What a HypC surface asks of a nanobody

A phenylalanine on a strand gives this site its character: a flat aromatic face that a binder can cover with greasy side chains. It belongs to hydrogenase maturation factor HypC, a small protein that helps assemble the metal center of certain hydrogenases. The binder is a nanobody. Every structure here, and every verdict on binding, is computed; nothing was measured at the bench.

Target, HypC (possibly one domain of it): MCLGIPGRIVKIDDADKRLATVDVSGVKRQVNVACIIDDDNPIETCVGEWVLVHVGFAMSRIDEAEAAETLRILHELGEAQAEMEAMRASGLQ
Starting nanobody: QVQLVESGGGLVQSGDSLRLSCTASGRFFEDMLLGWYRQAPGKRRELVADILNPENAKYADSVKGRFTISRDNTKDTVYLQMNSLKPEDTAVYYCNAQTGGTPDEYWGKGTQVTVSS

Co-folded model of the target and the binder:
Amino acid sequence: MCLGIPGRIVKIDDADKRLATVDVSGVKRQVNVACIIDDDNPIETCVGEWVLVHVGFAMSRIDEAEAAETLRILHELGEAQAEMEAMRASGLQ
Amino acid sequence: QVQLVESGGGLVQSGDSLRLSCTASGRFFEDMLLGWYRQAPGKRRELVADILNPENAKYADSVKGRFTISRDNTKDTVYLQMNSLKPEDTAVYYCNAQTGGTPDEYWGKGTQVTVSS
Repeated sequence: MCLGIPGRIVKIDDADKRLATVDVSGVKRQVNVACIIDDDNPIETCVGEWVLVHVGFAMSRIDEAEAAETLRILHELGEAQAEMEAMRASGLQ
Repeated sequence: QVQLVESGGGLVQSGDSLRLSCTASGRFFEDMLLGWYRQAPGKRRELVADILNPENAKYADSVKGRFTISRDNTKDTVYLQMNSLKPEDTAVYYCNAQTGGTPDEYWGKGTQVTVSS
């Protein structure tokens, strides 16, 4: 499953390089926003938008409900992995 | 270091088609945003199309429905199929590749496309 990680664009760092800062669950990362800008959606429209981040790109714009659902799914996957590791450490070792 | 080499440009008539190719060397191509830009005399360089994966191809309004961008990662090549060419499409076409994050950006030397009426 390759969902991308939801984040919110908080500022444009360099318009010429299409570089923006995205907040991913409290962690700030720089991403390339070239995939989500075009004639109808200039780079200035990006600030405040939710996006899916993958391989250092903002892949697509998403709404807040979509972002919340995706984050919920990713959190559940991380908890499942953590639970399996805890079971390995306590019982099978 | 990525080196980009364009080919496929030339002189054609209005209504004709051309296919541009751009081949990369020097490193893995798969995580790069690949694109075609063009610059007509006296004008700014403008985005024509870019593609990260098949789901994320993007086009300038002036070429939508006529041009198609595609990539073949096994050949480290990006293509621009240009159909129904118009004199307004006359320009030097440049291949572009970008990485994500703190991006490196690479440009080819360009290939001339001239469309006569």

Numbering simply counts along each chain. The phenylalanine is F57, with C35 and M59 nearby on the target. K17 and R18 add positive charge. In the starting model, binder residues L33 and L52 cover the greasy patch, while the third loop (CDR3) reaches R18, L19 and N32. Each variant below is compared with the parent sequence, meaning the best design so far.

1. What does P to S at position 103 do? In CDR3, the binder's P103 rests on the target's L19.
Result: the modelled interface improves, and S103 joins the parent sequence. Its side chain hydrogen-bonds to the backbone of the target's K17 and also touches L19 and N32. A small polar group probably suits this mixed surface better than proline.

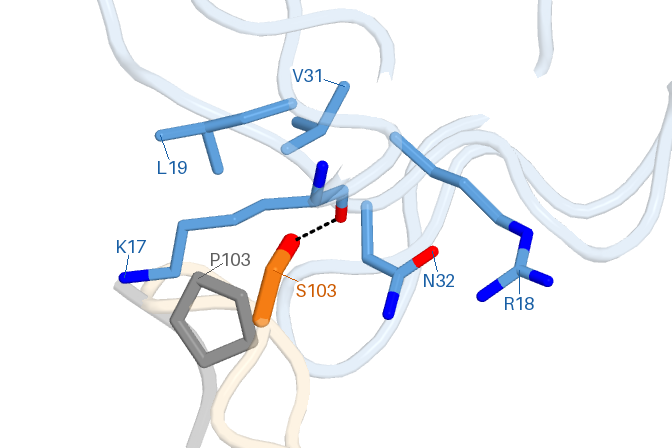
P to S at position 103, near K17, L19 and N32 of the target (old side chain gray, new one orange, target residues blue). Throughout, dashed lines are the polar contacts of just the one model drawn; the description keeps to bonds found in a majority of the models.

2. Can position 101 carry a side chain, with G to N? The binder's G101, in CDR3, pairs backbone to backbone with the target's G56.
Result: the modelled interface is essentially unchanged, so the parent sequence stays. N101 only grazes L19, Q30 and G56, and the backbone pairing is gone. S103 gains a hydrogen bond to N32, which may help offset that loss.

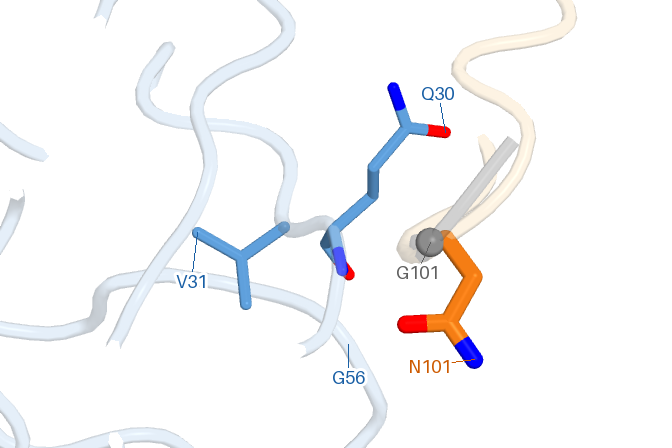
G to N at position 101, near Q30, V31 and G56 of the target.

3. What if four residues change together: D to N at 50, L to Y at 52, Q to E at 98 and G to M at 101? In the parent, D50 has no steady contact, L52 covers the target's C35, F57 and M59, Q98 hydrogen-bonds to N32, and G101 pairs with G56.
Result: the modelled interface deteriorates, and the parent sequence stands. E98 gains a salt bridge with R18, but Y52 shifts from C35 toward H54 and V55, and M101 loses the G56 pairing. The variant cannot say which replacement is to blame.

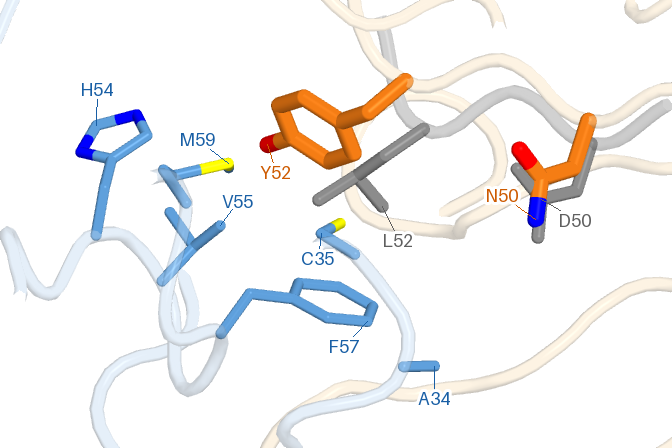
L to Y at position 52 and D to N at position 50, near C35, H54, F57 and M59 of the target.

4. Would a long, charged side chain do more at position 103, with S to R? The binder's S103 bonds to the backbone of K17 and touches L19 and N32.
Result: a severe setback. The modelled interface deteriorates so far that the binder's placement can't be trusted, and the parent sequence is kept. Positive charge beside the target's K17 and R18 is a likely cause.

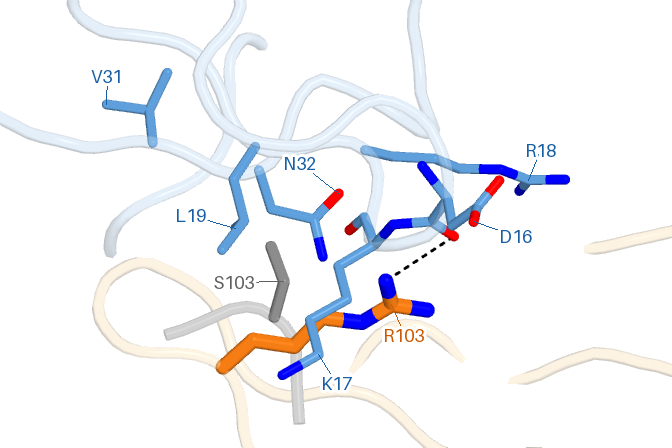
S to R at position 103, near K17, R18, L19 and N32 of the target.

5. How much room is there at position 100, with G to Q? The binder's G100 lightly brushes N32, V55, G56 and F57 on the target.
Result: the modelled interface deteriorates drastically, with no reliable placement, and the replacement is dropped. Glycine has no side chain, so the long glutamine may simply not fit against this surface.

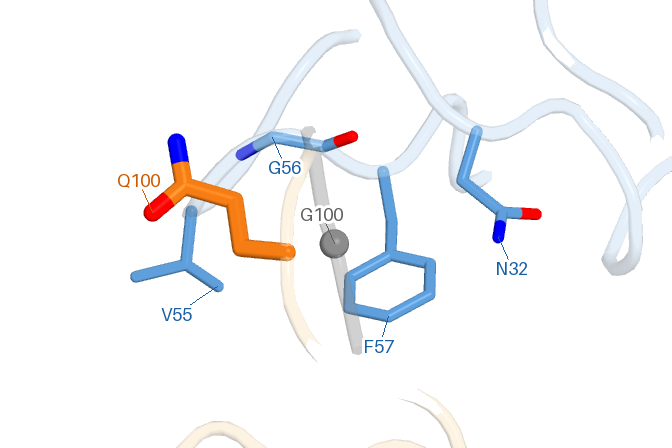
G to Q at position 100, near N32, V55, G56 and F57 of the target.

6. Is one greasy residue as good as another at position 33, with L to I? L33, in the binder's first loop (CDR1), lies against the target's C35 and F57.
Result: no. The modelled interface collapses, again without a dependable pose, and L33 remains. Isoleucine is about as greasy and as large as leucine, so those properties don't explain the drop; side-chain shape may matter.

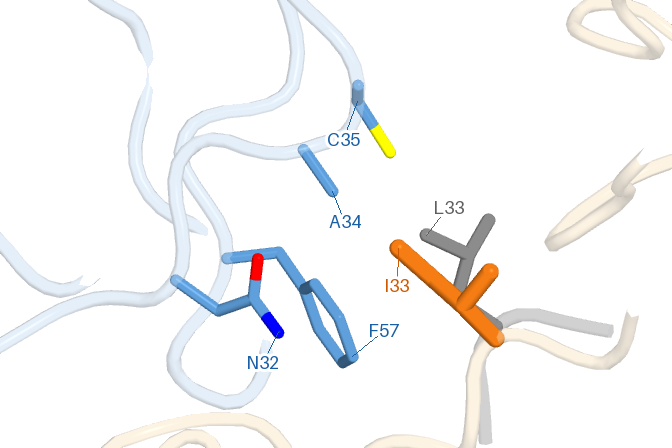
L to I at position 33, near A34, C35 and F57 of the target.

7. What follows from D to A at 31, L to P at 33, L to I at 52 and D to P at 104? D31 grazes the target's V55 and F57, L33 covers C35 and F57, L52 covers C35, F57 and M59, and D104 brushes K17.
Result: the modelled interface deteriorates heavily, and the parent sequence is unchanged. With no trustworthy pose there are no new contacts to read, and the four effects can't be separated.

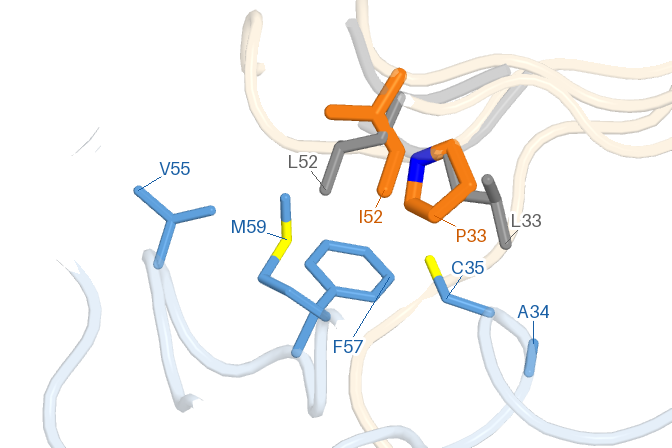
L to I at position 52 and L to P at position 33, laid onto the earlier design's pose near C35, F57 and M59 of the target.

8. Can position 53 do more, with N to I? The binder's N53, in the second loop (CDR2), only skims the target's M59.
Result: the modelled interface improves, and I53 enters the parent sequence. It now rests firmly on M59, a greasy pairing that asparagine's polar side chain suits less well. S103 also regains a hydrogen bond to N32.

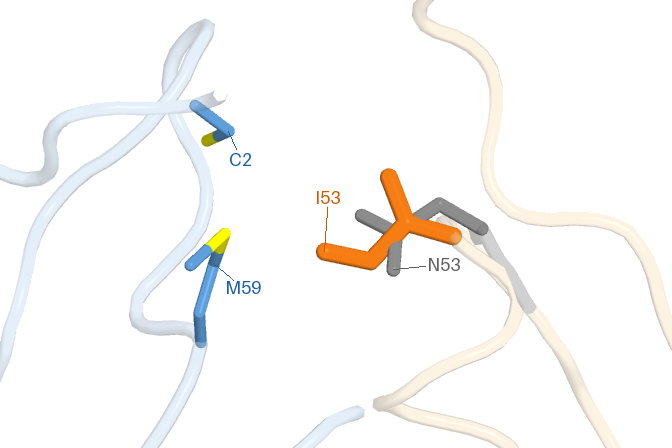
N to I at position 53, near C2 and M59 of the target.

9. Does lysine suit position 103, with S to K? The parent's S103 bonds to N32 and the K17 backbone, and touches L19.
Result: the modelled interface deteriorates sharply, and serine stays. K103 turns to L19 and Q30, bonding to the latter, while the neighboring backbone bonds from G101 to G56 and from T102 to K17 vanish. Repulsion from the target's positive charges is again plausible.

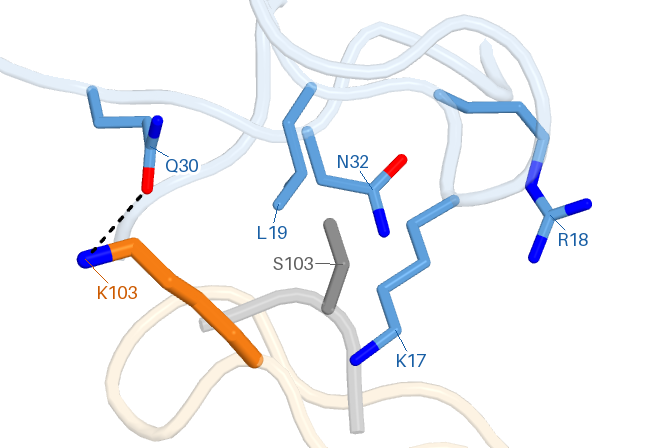
S to K at position 103, near K17, R18, L19 and Q30 of the target.

10. What do L to F at 52, G to T at 101, S to I at 103 and E to R at 105 do together? L52 covers C35, V55, F57 and M59; G101 pairs with G56; S103 holds K17 and N32; and the binder's E105 forms a salt bridge with the target's R18.
Result: the modelled interface deteriorates, and none of the four is kept. F52 leaves C35 for H54, I103 merely grazes L19, and R105 sits on K17. Losing the salt bridge and placing like charges together probably hurts, though the others may share the blame.

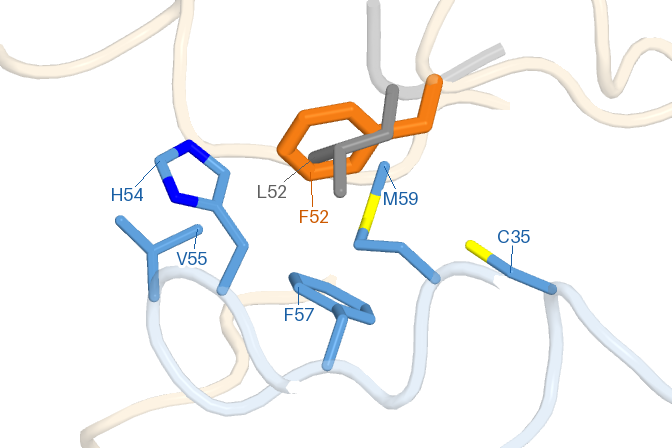
L to F at position 52, near C35, H54, F57 and M59 of the target.

11. Does proline fare any better now at position 103, with S to P? The serine still bonds to N32 and the K17 backbone.
Result: the modelled interface deteriorates, so S103 stays. P103 touches only K17, and T102 loses its backbone bond to K17. Proline's side chain can't form the hydrogen bonds serine made, which fits the decline.

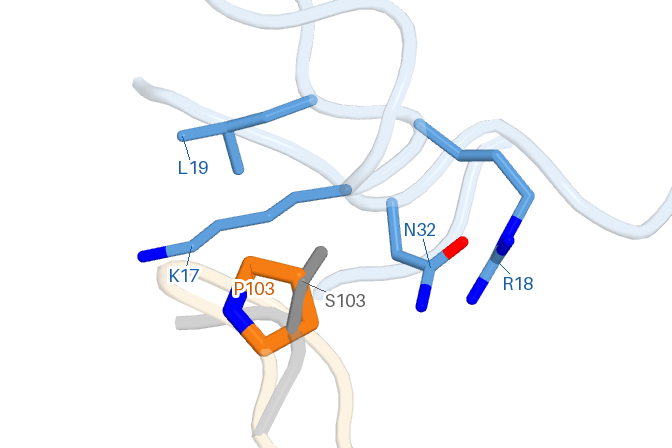
S to P at position 103, near K17, L19 and N32 of the target.

12. Could an aromatic ring serve at position 33, with L to Y? L33 still covers the target's C35 and F57.
Result: the modelled interface deteriorates greatly, and leucine is retained. Y33 keeps both neighbors, adds A34 and bonds to A34's backbone, so the contacts don't explain the fall.

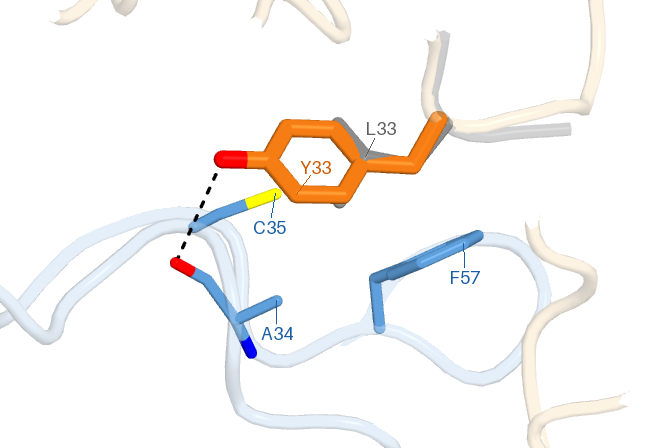
L to Y at position 33, near A34, C35 and F57 of the target.

13. How much rests on grease at position 52, with L to S? L52 covers C35, V55, F57 and M59 on the target.
Result: a great deal, it seems. The modelled interface deteriorates badly, and L52 stays. S52 just grazes C35 and M59; small and polar, it probably leaves the greasy patch poorly covered.

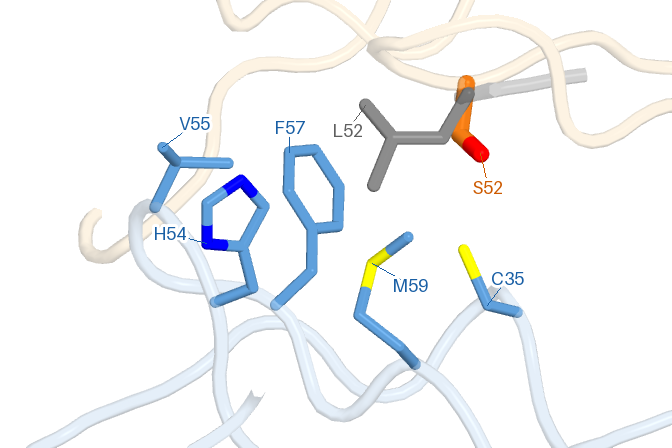
L to S at position 52, near C35, V55, F57 and M59 of the target.

14. Is T to P tolerated at position 99? The binder's T99 uses its backbone to hydrogen-bond to the target's N32.
Result: the modelled interface deteriorates, and the parent sequence holds. P99 only brushes F57. D50 gains a salt bridge with R18, but the N32 bond disappears, as do the bonds from T102 and S103 to K17. Those losses likely outweigh the gain.

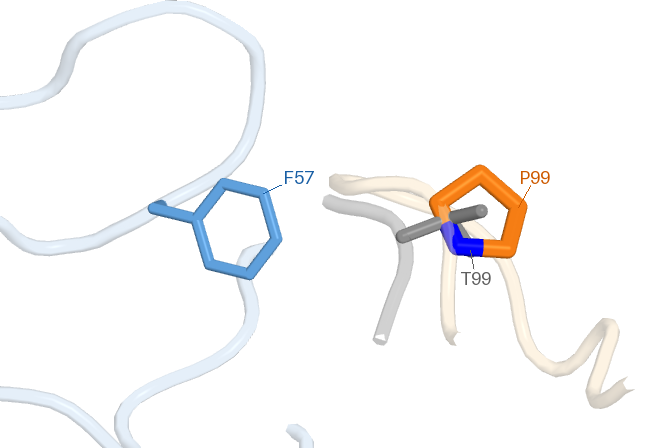
T to P at position 99, near F57 of the target.

15. What do F to G at 28, D to Q at 50, A to I at 57 and G to N at 101 do together? F28 and A57 have no steady target contact, D50 grazes A34, and G101 pairs with G56.
Result: the modelled interface improves, and all four replacements enter the parent sequence. The contacts don't explain why: Q50 and N101 only graze the target, G28 and I57 don't engage it, and the G56 pairing is lost. The gain belongs to the group, not to any one member.

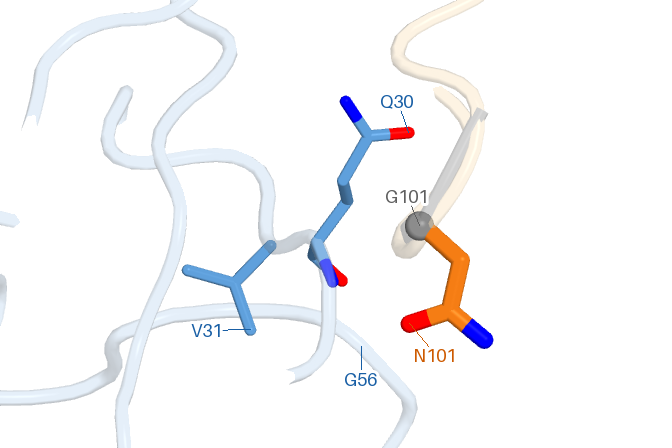
G to N at position 101, near Q30, V31 and G56 of the target.

16. Would more grease help at position 56, with N to F? The side chain of N56, in the binder's CDR2, bonds to the backbone of the target's M59 and rests on that residue.
Result: the modelled interface deteriorates, and asparagine is kept. F56 touches C35 and M59 but cannot replace the side-chain hydrogen bond, a probable reason for the loss.

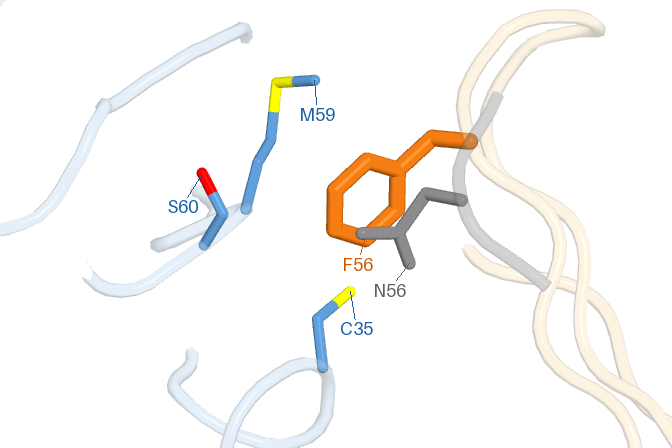
N to F at position 56, near C35, M59 and S60 of the target.

17. What about D to T at 31, I to F at 53, N to Y at 56 and S to F at 103? D31 touches V55, I53 and N56 engage M59, and S103 bonds to the K17 backbone.
Result: the modelled interface deteriorates severely, and the parent sequence stands. F53 spreads over H54, V55 and M59, but Y56 only skims M59 and F103 moves off K17 onto L19, Q30 and V31. Lost hydrogen bonds may contribute, though the replacements can't be judged singly.

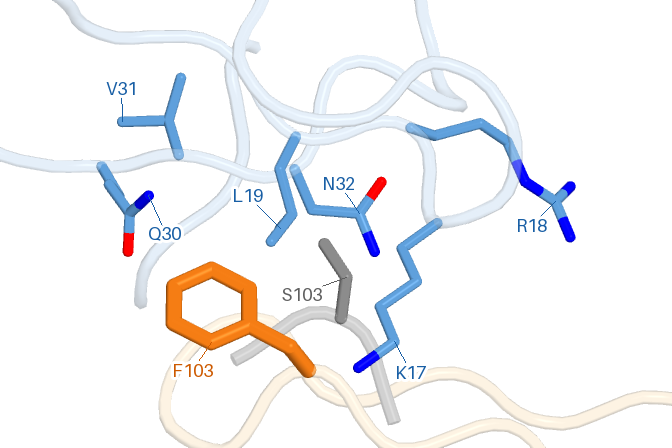
S to F at position 103, near K17, L19, Q30 and V31 of the target.

The overall best is therefore the variant from trial 15, whose interface is predicted to be far better than the starting one.

Final design: QVQLVESGGGLVQSGDSLRLSCTASGRGFEDMLLGWYRQAPGKRRELVAQILIPENIKYADSVKGRFTISRDNTKDTVYLQMNSLKPEDTAVYYCNAQTGNTSDEYWGKGTQVTVSS

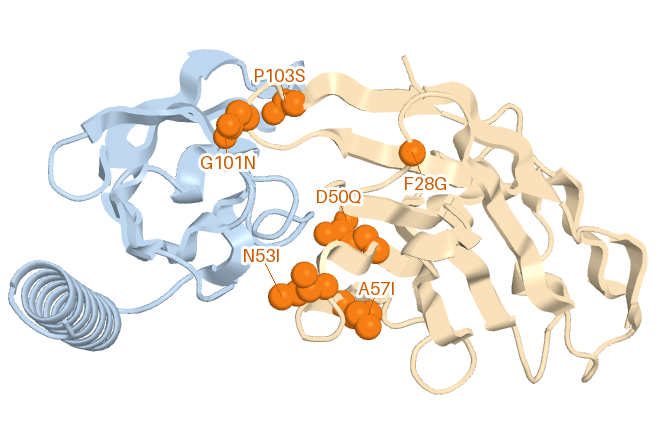
The whole final complex, with the target pale blue, the binder pale orange and the side chains that differ from the start as orange spheres.

What this target wants from a binder

The predictions favor leucine at binder positions 33 and 52, over the target's C35, F57 and M59. At 33, even isoleucine and tyrosine fail alone. At 52, serine fails alone, while larger or branched greasy residues appear only in losing groups. Position 53 favors isoleucine against M59, and position 56 favors asparagine, which bonds to M59's backbone.

In CDR3, position 103 favors a small, polar serine. Proline does worse, arginine and lysine much worse, and isoleucine and phenylalanine were seen only in losing groups. Position 99 favors threonine over proline, and position 100 favors glycine over glutamine. Position 101 accepts glycine or asparagine about equally. A negative residue at 105 suits R18, though its reversal was tested only alongside other changes.

What to avoid, on these predictions, is added positive charge near K17 and R18, bulk at position 100, and trading a well-placed hydrogen bond for grease. More contacts don't guarantee a better prediction, as tyrosine at 33 shows.